The target is a restriction endonuclease type IV Mrr domain-containing protein, possibly just one domain of it.

Target sequence: MASKSKAKGNRFEKECVDIAEQHGFAAKRAWGSDGRSLGMSPEVDIIVDYLLNEDTSRTMKVQCKVRKSIASYLLPPDDCDITLIKQDRGEIYATIRYKDLLELIQLTFQLNK

Starting antibody Fv, numbered sequentially along each chain: VH: QVQLLESGAVLARPGTSVKISCKASGFTFTRHYIHWVKQRPGQGLEWIGGNYNGFDDTMYDPKFQGRVTITADTSTSTVFMELSSLRSEDTAVYYCARQFYGFFSYWGQGTLVTVSS VL: DIQMTQSPSSLSASVGDRVTITCKASQDIYRQVSWYQQKPEKAPKSLIYYSNLLLDGVPSRFSGSGSGTDYTLTISSLQPEDFATYYCLQGYNRPATFGGGTKVEIK

This is the structural model for those sequences.
């Protein structure tokens, strides 16, 4: 029987797969948290296959984390599409709503026509 | 060119099984869902199920679950649909279709299955 | 299951008419709707996906719109080759479900 934390993470991974499928993507949980059944590193929790066009496909390797709370400055406010964040002298990272990312990828096909 | 070529028409008796095929060409088989869609004579379209060939991940409409089996053979780029315990209402044209995101981008020509006593 | 209520079930129209076909989903489907044309004894042909995105090779007289639960297919000026049956499909939740179809007949 999985712990409550592991069960919560497993449900979140399944939710992320379900959402990807609802947007027309193929997605699958990595078998266990280490990704071993897919030959991937332990940090990969799910994969999402997507098509840039009829001939070009990609696999997105995704880490899934669920927490009771997330610092608000990491999250896009309602009027923003993206939050850009940076540690001093570090790389710039972007946060985006998962559904918005999936939609952008889906619409890339139209742009590549 | 993308092509989905289905197997030939079948005449079957009630209570038996039928297995039909959909051979894909012109695209990377393991990067697409292939679905099956039923159309009874003079009727609309009805989704049966599908398979993502890369994960061999199969899904079914609950109405058909238990009677339908969808399989894929990546070495021949072919998807199969087997329907068991045939009834007269299974008389229909069965299409295979390739999914691109949320829609069916290419269709097979259809396989007529006729179930008669 | 998500029910797709397509209307009208049939219509008669003349060449040059504007034709509008609607599909109403029983719940929000977030624009995961596609439209298909089917002629007698032929496989369906894809016209539109994601509510309003036109496929290559589909004439520009075809357009789609809608969000939430209400979606439309419009043919701005009907041509002789457009007499066919049209279907919507929701691909949001499994099982995927088609509308009942709209037969467009020559007046």
């Amino acid at each position: 029987m999985a712990s409550k934390s592991k069960a919560k993470g497993n449900r979140f991974e399944k939710e992320c797969v379900d959402i990807a499928e609802q947007h027309g993507f193929a997605a699958k949980r990595a078998w266990g948290s280490d990704g071993r059944s897919l030959g991937m590193s332990p940090e990969v929790d799910i994969i999402v296959d997507y098509l840039l066009n009829e001939d070009t496909s990609r696999t997105m390797k995704v880490q899934c984390k669920v927490r009771k709370s997330i610092a608000s400055y990491l999250l896009p406010p309602d009027d923003c599409d993206i939050t850009l964040i940076k540690q001093d002298r570090g790389e710039i990272y972007a946060t985006i709503r998962y559904k918005d990312l999936l939609e952008l990828i889906q619409l890339t096909f139209q742009l590549n026509k | 060119q993308v092509q989905l070529l289905e197997s030939g028409a079948v005449l079957a008796r009630p209570g038996t099984s039928v297995k039909i095929s959909c051979k894909a060409s012109g695209f990377t088989f393991t990067r697409h869902y292939i679905h099956w869609v039923k159309q009874r004579p003079g009727q609309g379209l009805e989704w049966i199920g599908g398979n993502y060939n890369g994960f061999d991940d199969t899904m079914y409409d609950p109405k058909f679950q238990g009677r339908v089996t969808i399989t894929a053979d990546t070495s021949t780029s072919t998807v199969f649909m087997e329907l068991s315990s045939l009834r007269s209402e299974d008389t229909a044209v069965y299409y295979c279709a390739r999914q691109f995101y949320g829609f069916f981008s290419y269709w097979g020509q259809g396989t007529l299955v006729t179930v008669s006593s | 299951d998500i029910q797709m209520t397509q209307s009208p079930s049939s219509l008669s129209a003349s060449v040059g008419d504007r034709v509008t076909i609607t599909c109403k989903a029983s719940q929000d489907i977030y624009r995961q709707v596609s439209w298909y044309q089917q002629k007698p004894e032929k496989a369906p042909k894809s016209l539109i996906y994601y509510s309003n995105l036109l496929l290559d090779g589909v004439p520009s007289r075809f357009s789609g719109s809608g969000s939430g639960t209400d979606y439309t297919l419009t043919i701005s000026s009907l041509q002789p080759e457009d007499f066919a049956t049209y279907y919507c499909l929701q691909g949001y939740n499994r099982p995927a479900t088609f509308g009942g179809g709209t037969k467009v007949e020559i007046k």

All structures and binding changes here are computed, not measured, and reflect how a model judges each variant's interface.

Is the variant with glutamine in place of VH Arg31 and phenylalanine in place of VL Tyr49 better, worse or tied with the starting design?

Prediction: Far worse. The model cannot place it reliably on the target. Arg31 forms a salt bridge with target Asp49 and hydrogen bonds to Ser57 and Thr59, while Tyr49 only grazes target Gln110. Losing the richer contacts may matter more, but the changes are not separated.

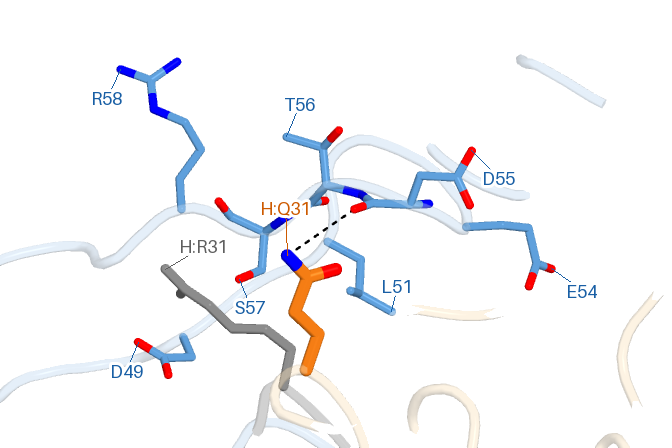
Glutamine in place of VH Arg31 near target Asp49 and Ser57, with the old side chain gray, the new orange and the target blue. Dashes in these pictures mark polar contacts in a single prediction; the description keeps to bonds found in a majority of the models.

Could tryptophan in place of VH Tyr33, aspartate in place of VH Phe55 and lysine in place of VL Arg94 weaken the interaction?

Prediction: Yes, severely. No dependable pose emerges. Tyr33 rests on target Ala26, Arg94 pairs with target Glu21, and Phe55 covers target Ala26, Ala27, Lys28, Ile47 and Asp49. Aspartate would put a charge on that partly nonpolar patch, one plausible cause.

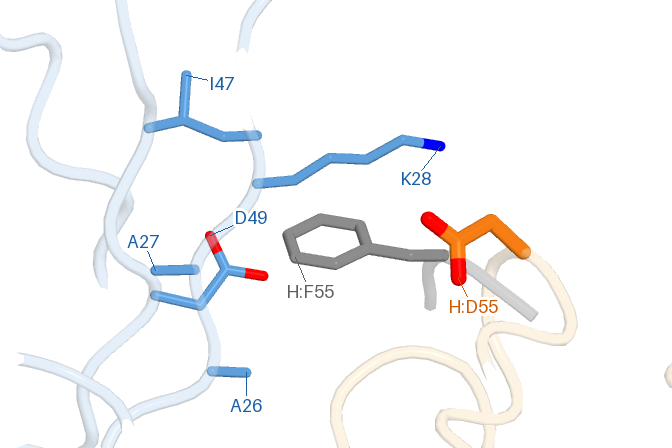
Aspartate in place of VH Phe55, laid onto the earlier pose beside target Ala26, Lys28, Ile47 and Asp49.

Is binding gained or reduced with asparagine in place of VL Gln32?

Prediction: Greatly reduced. The pose becomes uncertain. This CDR-L1 glutamine only brushes target Gln22, His23 and Gln106, so its contacts do not explain the size of the loss.

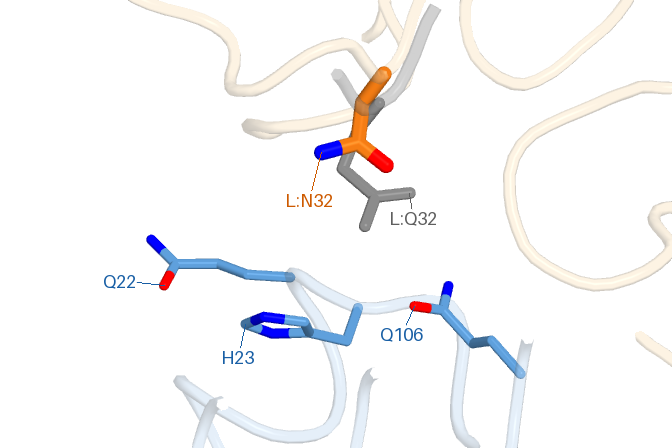
Asparagine in place of VL Gln32, with target Gln22, His23 and Gln106.

Could you say whether asparagine in place of VH Tyr101 is likely to hurt the interaction?

Prediction: No, it should help. In CDR-H3, tyrosine lies against target Phe25, Leu51 and Gln106 and hydrogen-bonds to the Leu51 backbone. Asparagine instead bonds to the Gln106 backbone and touches Phe109. VH Arg31 and Tyr33 also gain hydrogen bonds to the target backbone, suggesting that the smaller residue lets the antibody settle differently. This becomes the running best.

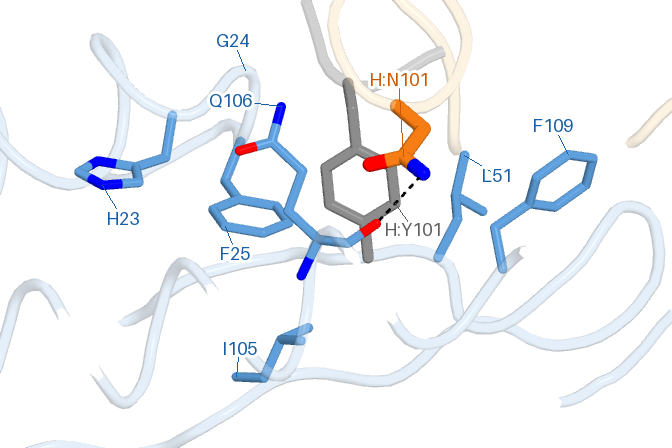
Asparagine in place of VH Tyr101, with target Phe25, Leu51, Gln106 and Phe109.

With VH Asn101 present, should asparagine in place of VL Gln32 bind worse than the running best?

Prediction: Yes, far worse. Here glutamine touches target Gln22 and hydrogen-bonds to Gln106, whereas asparagine, one carbon shorter, hardly reaches them. VH Tyr33 loses its new bond, and VL Tyr50 leaves target Leu107. Reach appears to matter in these surroundings.

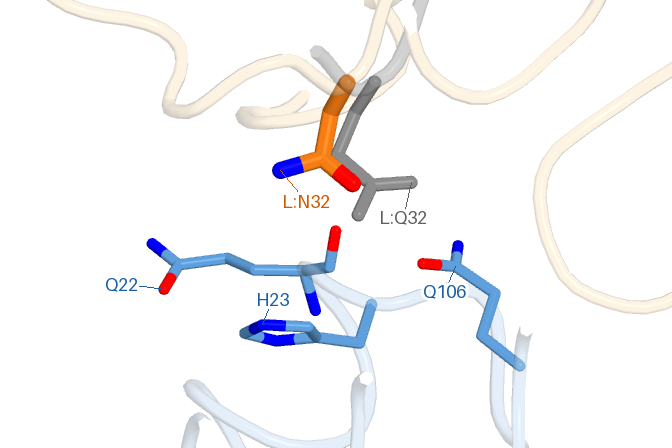
Asparagine in place of VL Gln32, beside target Gln22, His23 and Gln106.

Does tyrosine in place of VH Asn101, with serine in place of VL Tyr49, weaken binding?

Prediction: No, it strengthens it. The contacts gained elsewhere with Asn101 disappear, but the restored tyrosine spans target Phe25, Leu51, Gln106, Phe109 and Gln110 and regains its backbone bond. VL Tyr49 rested on target Phe109, while Ser49 hydrogen-bonds to Gln110, which now also meets VH Phe103 and the VH Gly102 backbone.

This new running best differs from the start only by Ser49, so that small framework residue accounts for the net gain, perhaps by making room for the target helix.

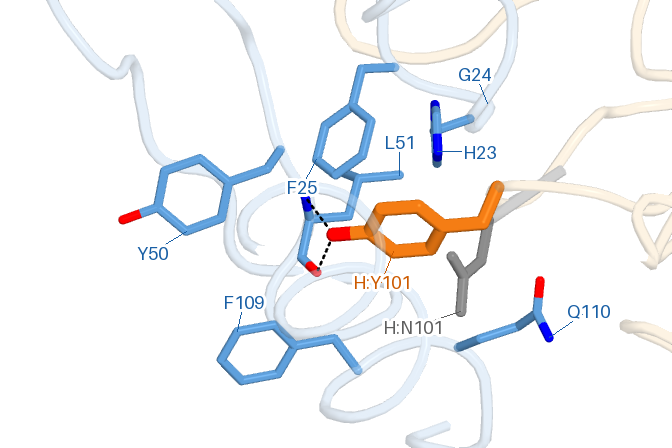
Tyrosine in place of VH Asn101, with target Phe25, Leu51, Phe109 and Gln110.

Better, worse or tied: how does isoleucine in place of VH Phe103, with tyrosine in place of VL Ser49, compare?

Prediction: Far worse. Tyr49 still hydrogen-bonds to target Gln110, but Ile103 loses the phenylalanine's contact with it, and VH Tyr101 and Gly102 let go of it too. Crowding by tyrosine and loss of the flat ring could both contribute.

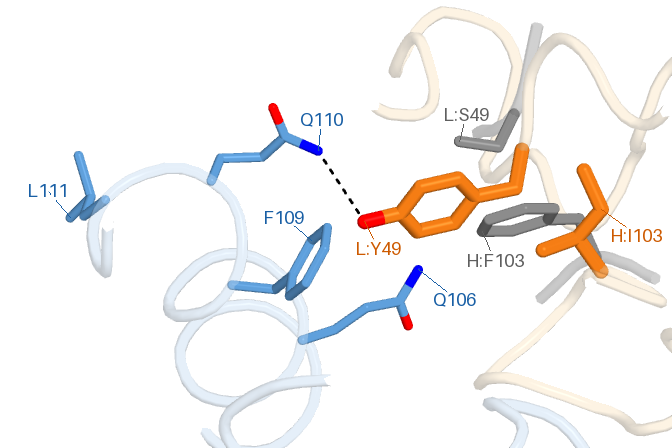
Tyrosine in place of VL Ser49 and isoleucine in place of VH Phe103, near target Phe109 and Gln110.

Could aspartate in place of VH Phe55, arginine in place of VH Phe100 and serine in place of VH Gly102 weaken the interaction?

Prediction: Yes, drastically. The model finds no convincing placement. Charges replace both the Phe55 ring and the Phe100 ring, which lies on target Leu51, Asn53 and Gln110. Serine adds bulk where glycine's backbone bonds to target Gln110. Any of these might be responsible.

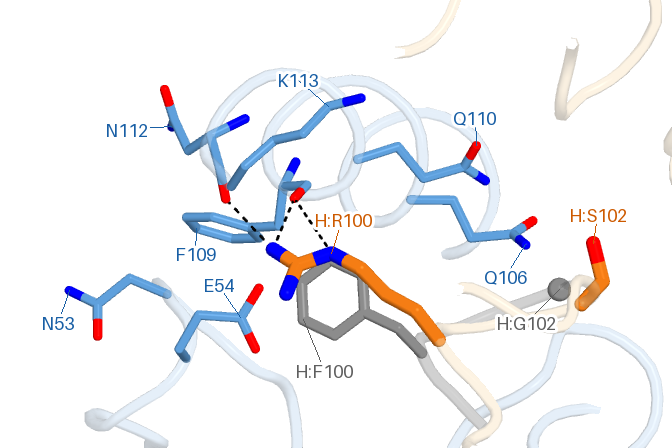
Arginine in place of VH Phe100 and serine in place of VH Gly102, near target Asn53 and Gln110.

Is binding gained or reduced with histidine in place of VH Arg31?

Prediction: Neither, it is about the same. The salt bridge to target Asp49 goes, but histidine bonds to the target's Asp55 backbone and touches Thr56 and Ser57. VH His32 and Tyr33 add contacts as well, which may compensate. The salt bridge thus seems dispensable, though the running best keeps Arg31.

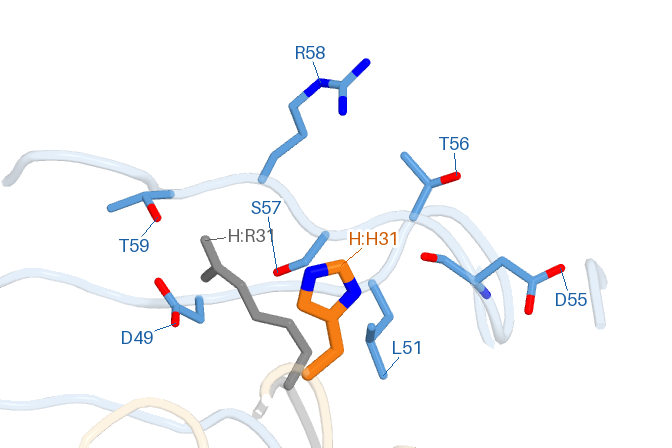
Histidine in place of VH Arg31, with target Asp49, Asp55, Thr56 and Ser57.

May I ask whether arginine in place of VL Tyr92 is likely to hurt the interaction?

Prediction: Yes, it likely does. Both side chains touch target Gln22 from CDR-L3, but arginine brings a positive charge near target Lys99. Repulsion may outweigh a new contact between VH Phe100 and target Phe109.

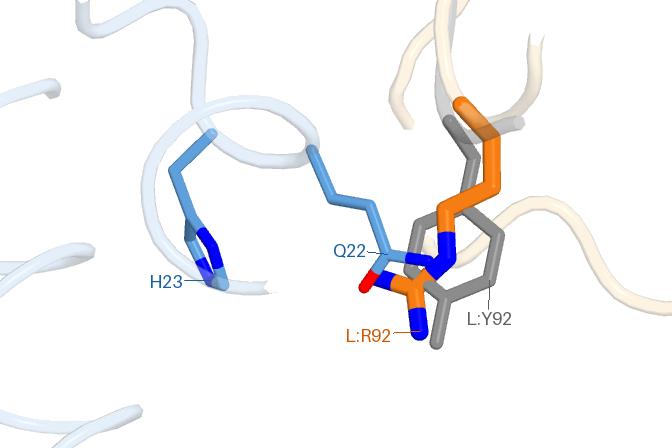
Arginine in place of VL Tyr92, with target Gln22 and His23.

Should the variant with aspartate in place of VH Tyr33, glutamate in place of VH Asp57 and glutamate in place of VL Arg94 bind worse than the running best?

Prediction: Yes, much worse. No trustworthy pose remains. Asp57 already sits near the like-charged target Glu21, and reversing Arg94 swaps a salt bridge to that glutamate for probable repulsion. The Tyr33 ring on target Ala26 is lost too, so the blame cannot be assigned.

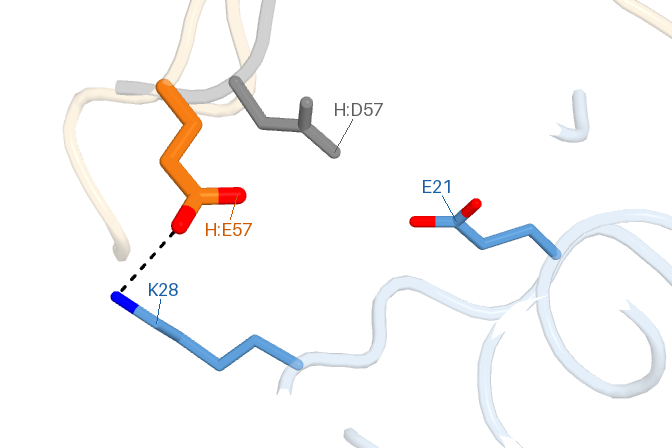
Glutamate in place of VH Asp57, with target Glu21 and Lys28.

Does glutamate in place of VH Asn53 weaken binding?

Prediction: No, it strengthens it. Neither residue makes lasting contact with the target from this CDR-H2 position. VH Phe100 gains contact with target Phe109, but so it did in the weaker VL Arg92 variant, leaving the gain unexplained. Glu53 joins the running best.

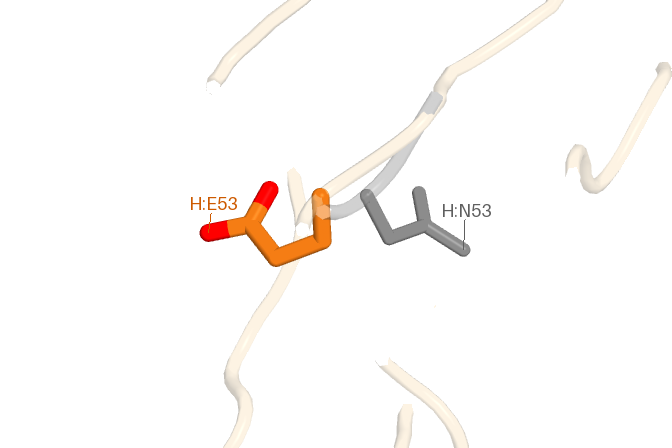
Glutamate in place of VH Asn53, with no target residue close enough to draw.

Is the variant with tyrosine in place of VH His32, aspartate in place of VH Phe55 and lysine in place of VL Arg94 better, worse or tied?

Prediction: Far worse. Its position on the target is unresolved. His32 touches target Leu51 and bonds to the Glu54 backbone, an arrangement a larger ring might disturb. Lysine keeps the charge that pairs with target Glu21. All three variants carrying Asp55 in VH fare badly, which casts suspicion on it, although it never appears alone.

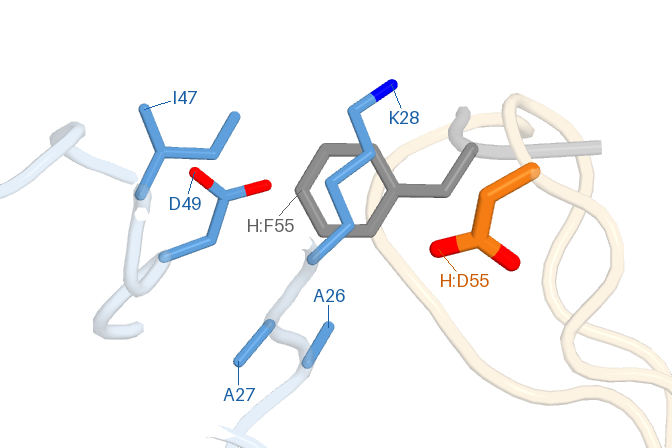
Aspartate in place of VH Phe55, with target Ala26, Ala27, Lys28, Ile47 and Asp49.

Could valine in place of VH Phe27, asparagine in place of VL Gln32 and leucine in place of VL Gly91 weaken the interaction?

Prediction: Unlikely, they should strengthen it. Phe27 only skims target Glu54, whereas Val27 rests on target Asp55, and VH Ser105 and Tyr106 now engage Glu54. Asn32 gives up the hydrogen bond to target Gln106, though VL Tyr50 gains contact there. Leu91, like glycine, scarcely meets the target. VH Gly102 loses its bond to target Gln110, and VH Phe100 leaves Phe109.

A closer hold on the target's acidic loop may explain the gain, but no single change can be credited. Asn32, twice harmful alone, is tolerated in this company, and all three changes enter the running best.

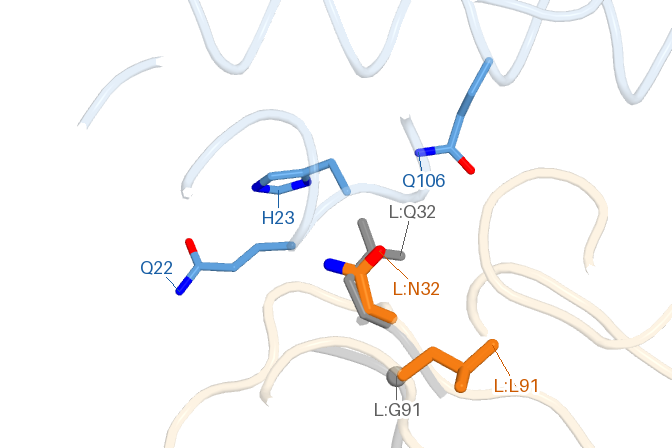
Asparagine in place of VL Gln32 and leucine in place of VL Gly91, near target Gln22, His23 and Gln106.

Is binding gained or reduced with isoleucine in place of VL Leu91?

Prediction: Neither, it is essentially unchanged. Both isomers only graze target Glu21 and Gln22, so their branching probably matters little. Leu91 stays.

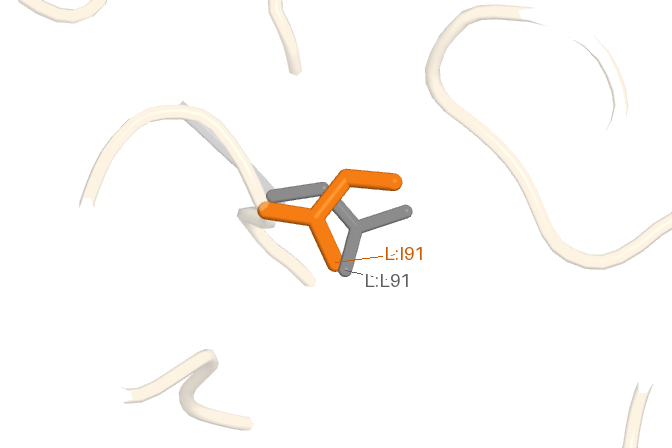
Isoleucine in place of VL Leu91, with no target residue close enough to draw.

Could you say whether tyrosine in place of VH Phe100 is likely to hurt the interaction?

Prediction: No, it probably stays the same. The ring keeps its contacts with target Leu51, Asn53, Glu54 and Gln110, and adds contact with Phe109 and a hydrogen bond to its backbone. That bond may merely repay the cost of taking the hydroxyl out of water. Phe100 stays.

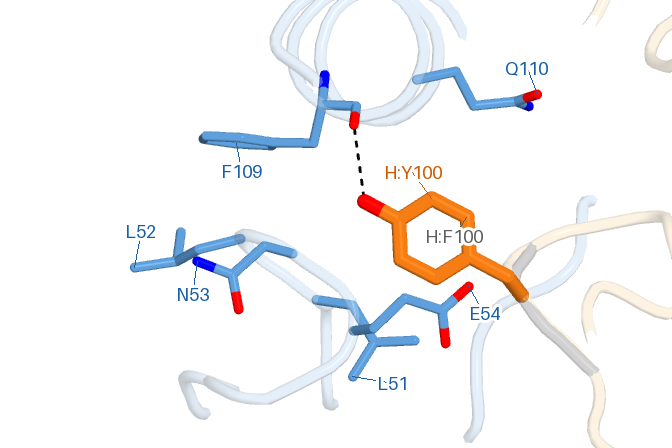
Tyrosine in place of VH Phe100, with target Leu51, Asn53, Glu54, Phe109 and Gln110.

The overall best carries VH Val27 and Glu53 with VL Asn32, Ser49 and Leu91. It is predicted to bind far better than the start, with a confidently modelled interface.

Its sequence: VH: QVQLLESGAVLARPGTSVKISCKASGVTFTRHYIHWVKQRPGQGLEWIGGNYEGFDDTMYDPKFQGRVTITADTSTSTVFMELSSLRSEDTAVYYCARQFYGFFSYWGQGTLVTVSS VL: DIQMTQSPSSLSASVGDRVTITCKASQDIYRNVSWYQQKPEKAPKSLISYSNLLLDGVPSRFSGSGSGTDYTLTISSLQPEDFATYYCLQLYNRPATFGGGTKVEIK

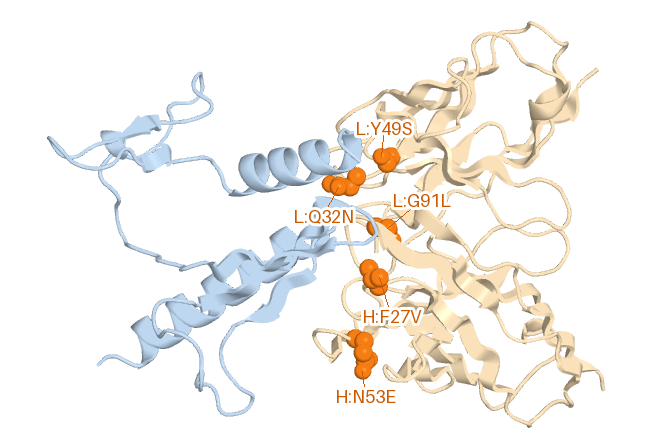
The final complex, with the target pale blue, the binder pale orange and side chains that differ from the start as orange spheres.

For this target, the predictions favor aromatic rings on its nonpolar patches: VH Phe55 over target Ala26 and Ile47, and VH Tyr101 with phenylalanine or tyrosine at VH 100 around target Leu51. Along the target helix from Glu103 to Gln110, they favor a small serine at VL 49, with VL Tyr50 and VH Phe103 retained.

The target's acidic residues suit hydrogen-bond donors and positive charges. VH His32, Arg98 and Ser105 hold target Glu54, VL Arg94 pairs with target Glu21, and VH 31 takes arginine or histidine. VH Glu53 is favored without touching the target.

The predictions discourage arginine at VL 92 and shortening VL Gln32 on its own. Less certainly, because these changes come only in groups, they also argue against charges in place of the interface rings and added negative charge near target Glu21.